The target is a nucleoside diphosphate kinase regulator from Erythrobacteraceae.

Target sequence: MSNADQSRPAIHLLDSEADRIADLAYMSKAKAPQAAARLIEEIDRAQIHTSDSLPDDVVTMLSEVDFIDENSGTSRSVTLVWPSEANIDEGRLSILSLVGSGLIGMQQGSSIEWPDRSDTPHILRIEKVSQPARPATEGDNSL

Starting nanobody, numbered sequentially rather than by an antibody scheme: DVQLQASGGGSVQAGGSLRLSCVASQNLSNAVLVGWYRQVPGSQRERVALIFLERIYYAGSVEGRFTISRDNAKNSIYLQMNNLKPEDSAVYYCRALFRSAYWGQGTQVTVSS

This is the structural model for those sequences.
Amino acid sequence: MSNADQSRPAIHLLDSEADRIADLAYMSKAKAPQAAARLIEEIDRAQIHTSDSLPDDVVTMLSEVDFIDENSGTSRSVTLVWPSEANIDEGRLSILSLVGSGLIGMQQGSSIEWPDRSDTPHILRIEKVSQPARPATEGDNSL
Amino acid sequence: DVQLQASGGGSVQAGGSLRLSCVASQNLSNAVLVGWYRQVPGSQRERVALIFLERIYYAGSVEGRFTISRDNAKNSIYLQMNNLKPEDSAVYYCRALFRSAYWGQGTQVTVSS
Repeated sequence: MSNADQSRPAIHLLDSEADRIADLAYMSKAKAPQAAARLIEEIDRAQIHTSDSLPDDVVTMLSEVDFIDENSGTSRSVTLVWPSEANIDEGRLSILSLVGSGLIGMQQGSSIEWPDRSDTPHILRIEKVSQPARPATEGDNSL
Repeated sequence: DVQLQASGGGSVQAGGSLRLSCVASQNLSNAVLVGWYRQVPGSQRERVALIFLERIYYAGSVEGRFTISRDNAKNSIYLQMNNLKPEDSAVYYCRALFRSAYWGQGTQVTVSS
């Protein structure tokens, strides 16, 4: 089906995360209906990757995402997490939040519409995706 | 490095009001979260009120009584506290979250019955 997404590319998901995200979305339809519906739709059309084939600039679980609100030019950063790890106080945003469900699988340079409580739409553009902490590089002579 | 200076605490009778202020050394418009937290000795610091991505969140215990606001031109965050209760007595800390968290030094609020 290409009717709703002719201008929108498929999101990119890690194979190790895709089933868990789908299960979570299905189980959350009553409590987070907008986020669940978005996740289910995007998972059905997603490109599934191994960790070796996934581009480094794709939002995955535990990615730190820098984004800009195109209305105000304000740049901000959040970390995308599983719902049990959510901590708004530390900028750890649940995948089941409206923003979180829009970020998963999106690549740097992509934009999402931020649903808000007012009539004013927000366009958030992903400026940078940083993956979670990794082992030190093998070429680091400091050790 | 961001420095936050909290002020406006003091002693007040139950039912009274206080307004807390927090002035930042730098622009707060890029903070993903600004807010107020409080701590009673021997307890964990707890959330009071936050502005996160333009949405406001309050602890249930302060609902309808406290109002958070910000003034980006003055690099300031405010907490208007009305109908204060003895259980609101605590040290109140302002906080700004960019990639790292920055805390104010705290201001004591004491509410007597």

All structures and outcomes here are model predictions, and none has been measured in an experiment.

Q: What does L33D, in the nanobody's CDR1 loop, do?

A: The swap is computed to be strongly unfavorable. Leu33 rests against the target's Asp89, whereas the mutant cannot be placed reliably. Putting one carboxylate beside another probably causes repulsion.

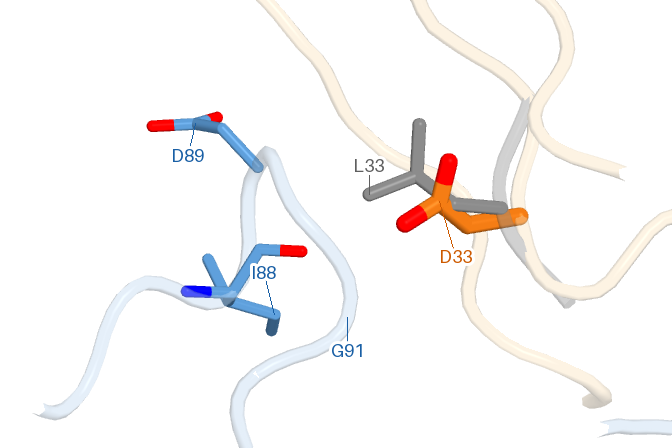
L33D overlaid on the baseline pose, with the old side chain gray, the new one orange and target Ile88, Asp89 and Gly91 blue. In every panel, a dashed line is a polar contact in that particular model; some don't hold up in repeat predictions, and the text doesn't count them.

Q: How does R95N fare in CDR3?

A: The predicted effect is negative. Arg95 forms a salt bridge with target Glu90 and a hydrogen bond to the backbone of Asp89. Asparagine, shorter and neutral, likely cannot do both jobs, and the pose becomes uncertain.

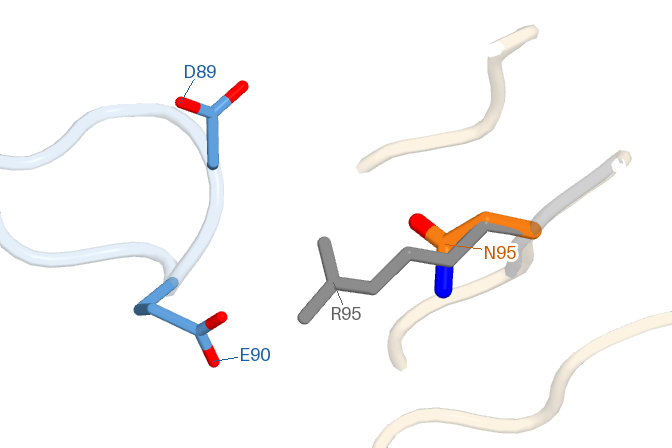
R95N on the baseline pose, near target Asp89 and Glu90.

Q: What about N30V/Y57E, spanning CDR1 and CDR2?

A: This pair is computed to be very unfavorable. Asn30 only grazes target Thr74, Ser75 and Arg76, while Tyr57 leans on target Ile88. The mutant has no dependable pose. Glutamate seems a poor partner for isoleucine, but either swap could be responsible.

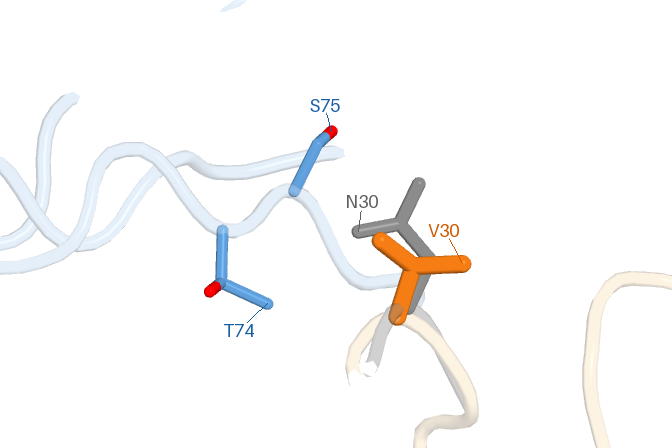
N30V on the baseline pose, beside target Thr74 and Ser75.

Q: What happens with L97K in CDR3?

A: The predicted effect is positive, and this mutant becomes the baseline. Lys97 lies against target Glu90 as leucine did, and its charge plausibly suits that acidic neighbor, though no salt bridge appears. Elsewhere, the binder's Leu33 gains contact with Glu90, and its Arg47 and Leu50 now meet target Ile88.

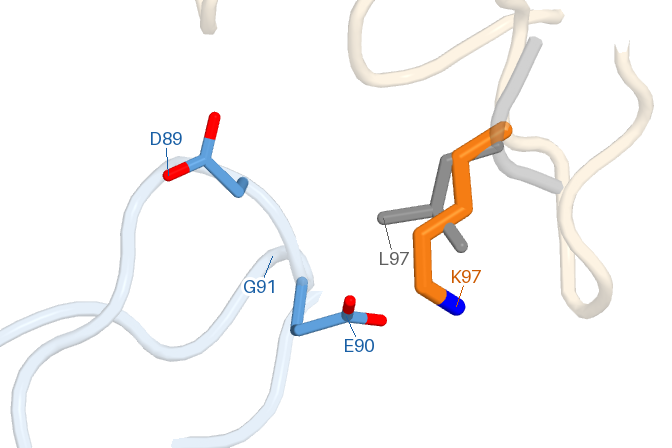
L97K with target Asp89, Glu90 and Gly91.

Q: How does CDR2 respond to L50E/F52V?

A: The mutant is computed to be highly unfavorable. Leu50 touches target Ile88, and Phe52 covers the target's Val78, Ile88, Gly91 and Leu93. Adding a charge while removing the ring probably spoils this hydrophobic fit, and no clear pose remains.

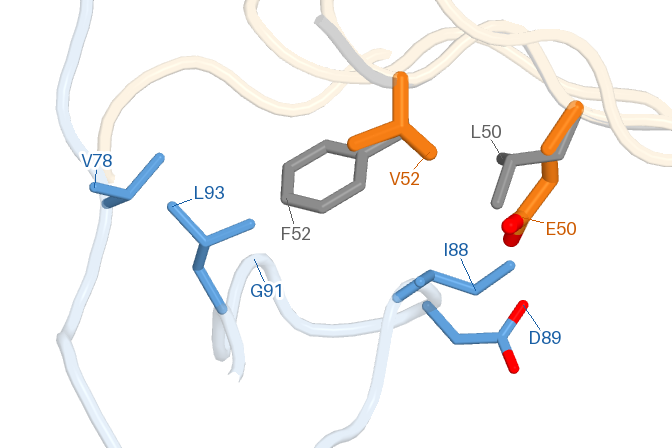
L50E/F52V on the baseline pose, facing target Val78, Ile88 and Leu93.

Q: And L33I/R99L, in CDR1 and CDR3?

A: Together they have a large negative predicted effect. Leu33 contacts target Asp89 and Glu90, and Arg99 forms salt bridges with target Glu64 and Asp66. The mutant's placement is unreliable. Leucine cannot keep those bridges, although the branching of Ile33 may also matter.

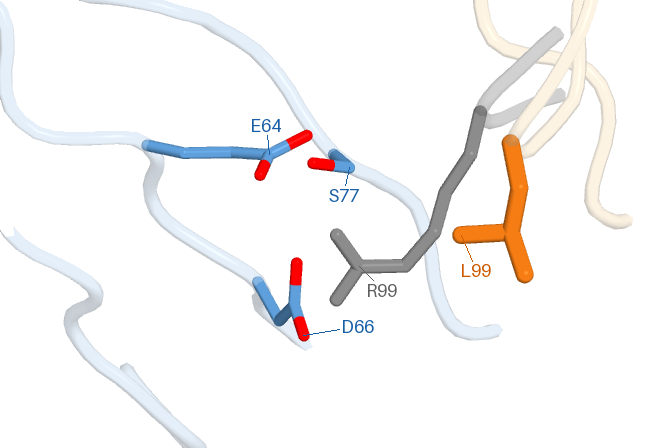
R99L on the baseline pose, near target Glu64, Asp66 and Ser77.

Q: What comes of F52L/R95A, in CDR2 and CDR3?

A: The combination is computed to be strongly unfavorable. Leucine offers the target's hydrophobic patch less surface than Phe52, and alanine cannot reproduce Arg95's bonds to target Asp89 and Glu90. Either loss could explain why the model finds no convincing arrangement.

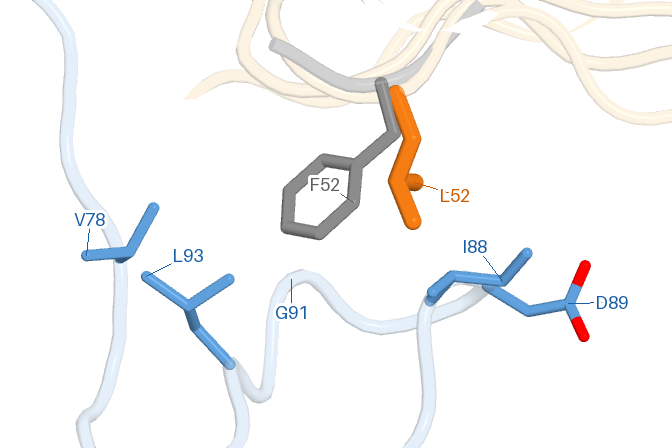
F52L on the baseline pose, with target Val78, Ile88 and Leu93.

Q: What does R55K/R95K do in the same two loops?

A: The predicted effect is about neutral, so the baseline stays. Neither residue at binder position 55 contacts the target consistently. Lys95 keeps the hydrogen bond to target Asp89's backbone but loses the Glu90 salt bridge. The binder's Leu33 and Leu53 also lose contact with target Glu90 and Val78, respectively.

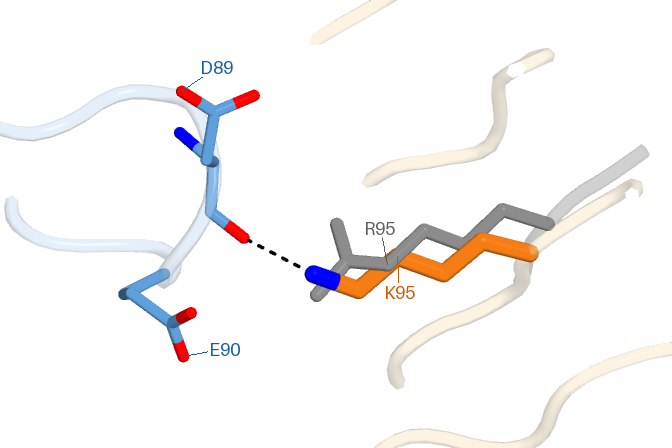
R95K beside target Asp89 and Glu90.

Q: How about A31V/L33F, both in CDR1?

A: A strongly negative effect is predicted. Ala31 just brushes target Arg76, and Leu33 sits against target Asp89 and Glu90. With both enlarged, the pose is uncertain, perhaps because the loop lacks room for the bulk.

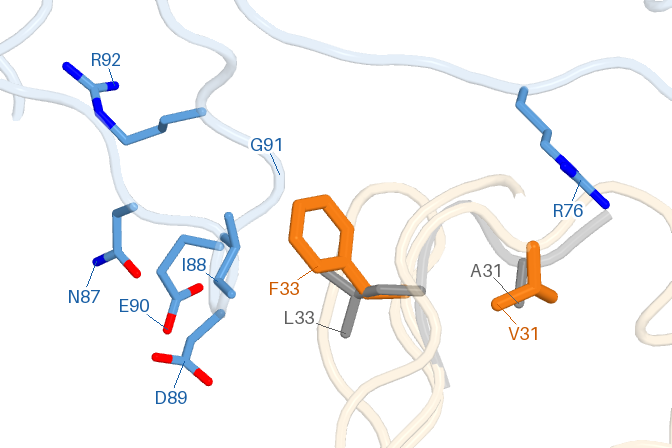
A31V/L33F on the baseline pose, near target Arg76, Asp89 and Glu90.

Q: What follows from R99D in CDR3?

A: This swap is computed to be very unfavorable. Arg99 pairs with target Glu64 and Asp66, so aspartate would put a third acid there, and the mutant has no trustworthy pose. Made alone, the change suggests that positive charge matters here, consistent with the mutant containing R99L.

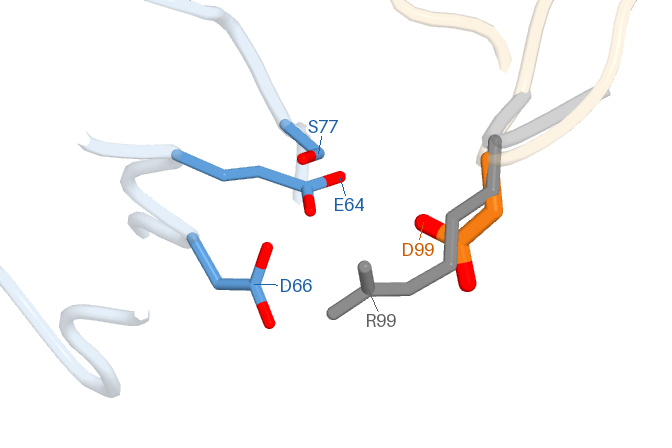
R99D with target Glu64, Asp66 and Ser77.

Q: How does L33K fare in CDR1?

A: Its predicted effect is sharply negative. Leu33's contacts with target Asp89 and Glu90 give way to an uncertain pose, even though lysine complements their charge. Since aspartate also fared badly, this spot may be too enclosed for a charged group of either sign.

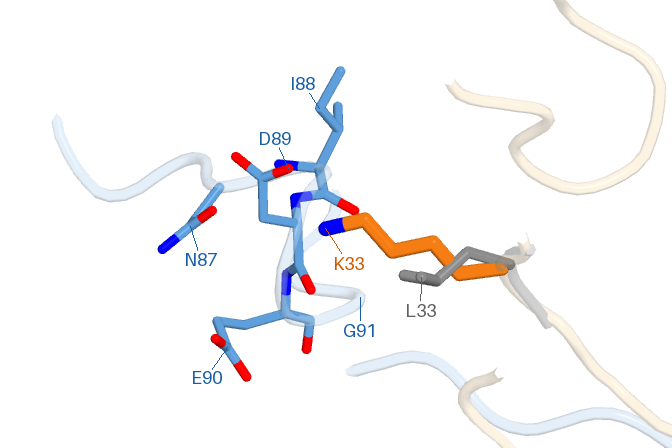
L33K on the baseline pose, near target Ile88, Asp89 and Glu90.

Q: What about R95S in CDR3?

A: Serine is computed to be highly unfavorable. It is probably too short to replace Arg95's bonds to target Asp89 and Glu90, and no reliable complex emerges. As with asparagine, polarity seems insufficient without reach and charge.

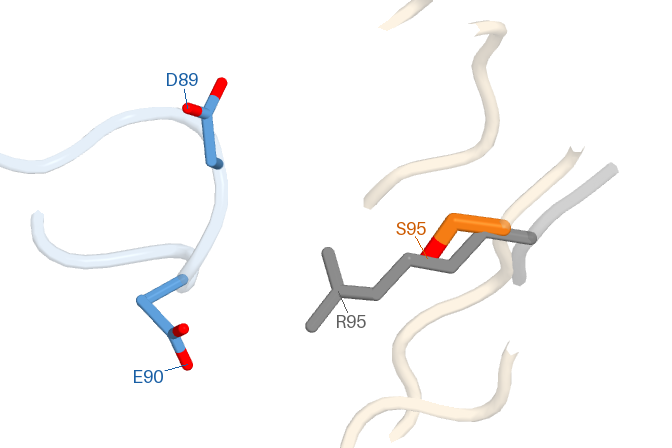
R95S next to target Asp89 and Glu90.

Q: What happens with S29L/Y57E, in CDR1 and CDR2?

A: The predicted effect is large and negative. Ser29 makes a backbone hydrogen bond to target Arg76, and Tyr57 contacts target Ile88, but the mutant's position is unclear. Y57E has now appeared in two poor mutants, which casts suspicion on it without isolating it.

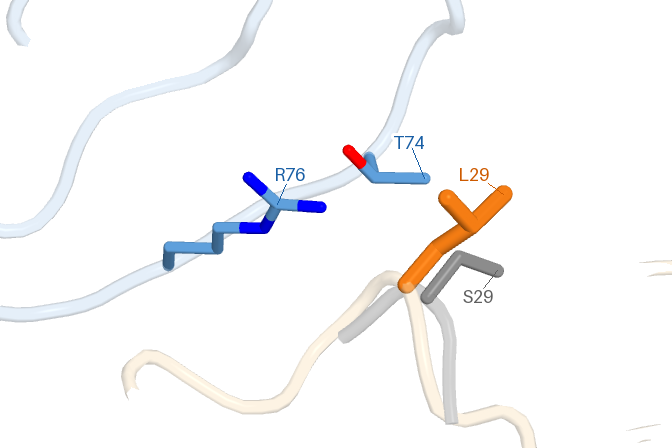
S29L on the baseline pose, beside target Thr74 and Arg76.

Q: What does Y57W do in CDR2?

A: It is computed to be strongly unfavorable. Tyrosine's contact with target Ile88 is replaced by a poorly defined pose. Being aromatic is apparently not enough, and the site may need tyrosine's particular size or its hydroxyl.

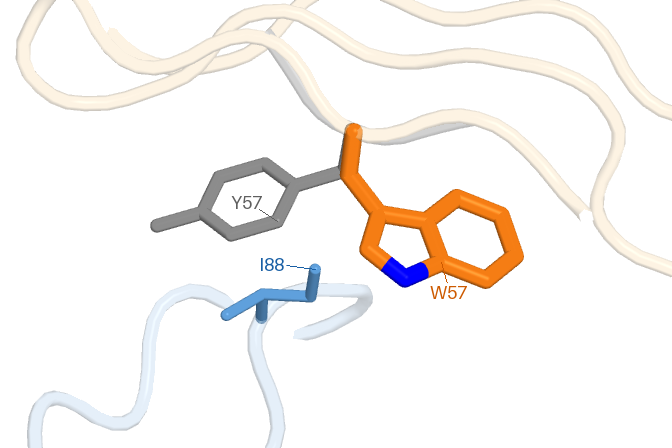
Y57W on the baseline pose, against target Ile88.

Q: How does the CDR2 swap R55K fare alone?

A: It is computed to be favorable and joins L97K in the baseline. Neither arginine nor lysine holds a lasting target contact here, so contacts do not explain the gain. In the neutral R55K/R95K mutant, R95K may have cancelled this benefit.

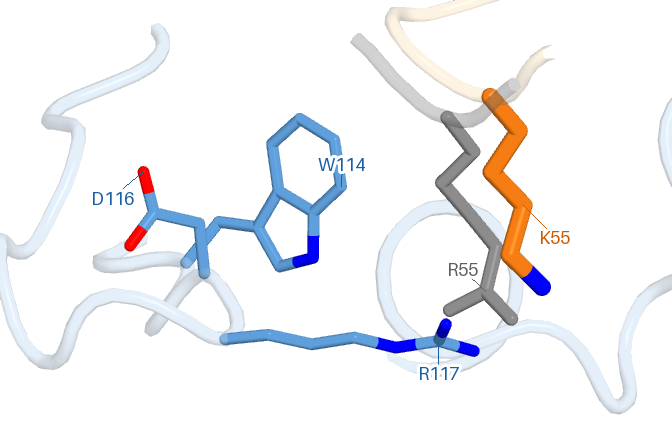
R55K with target Trp114, Asp116 and Arg117.

Q: What comes of L33A/S100K, in CDR1 and CDR3?

A: The predicted effect is positive, and both swaps are kept. Leu33 lay against target Asp89 and Glu90, while Ala33 only skims target Ile88. Binder position 100 has no consistent contact before or after. The binder's Val32 loses contact with target Arg76 and Ser77, and its Arg99 is no longer close to the like-charged target Lys128. Less crowding or repulsion might help, but neither swap can be credited alone.

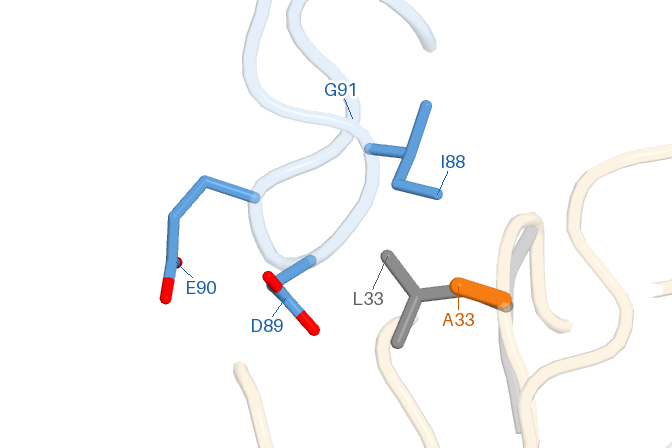
L33A near target Ile88, Asp89, Glu90 and Gly91.

The best design overall is L33A/R55K/L97K/S100K, computed to be far more favorable than the start, with a confidently modelled interface.

Its sequence: DVQLQASGGGSVQAGGSLRLSCVASQNLSNAVAVGWYRQVPGSQRERVALIFLEKIYYAGSVEGRFTISRDNAKNSIYLQMNNLKPEDSAVYYCRAKFRKAYWGQGTQVTVSS

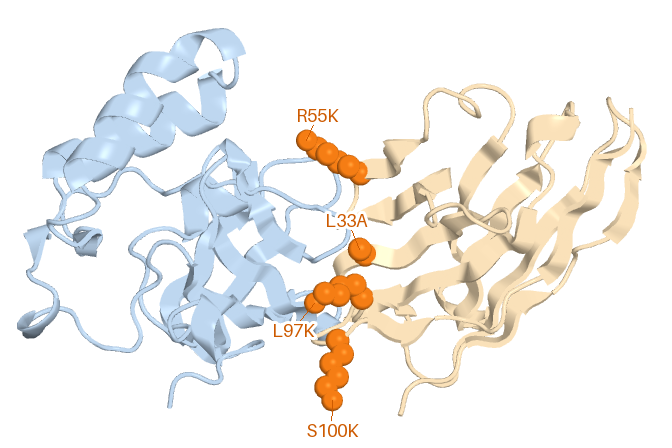
The final complex, with the target pale blue, the binder pale orange and side chains changed from the start as orange spheres.

The predictions favor long, positive side chains facing this target's acids. The binder's Arg95 engages the target's Asp89 backbone and Glu90, its Lys97 lies against Glu90, and its Arg99 bridges target Glu64 and Asp66. They also favor keeping the binder's Leu50, Phe52 and Tyr57 as a hydrophobic cover around target Ile88, with Phe52 extending to target Gly91 and Leu93.

Other modelled contacts were never tested individually. The binder's framework Tyr37 and Arg47 hold target Asp89, its Glu54 pairs with target Arg117, and its Ser29 and Asn30 form hydrogen bonds with target Arg76 and Ser75.

At binder position 33, the predictions lean toward an uncharged residue of modest size, either leucine or, alongside Lys100, alanine. They prefer lysine at 55, for reasons the contacts leave open. They disfavor charge at 33, short neutral residues at 95, an acid at 99 and tryptophan at 57, and the paired swaps suggest keeping acids away from target Ile88.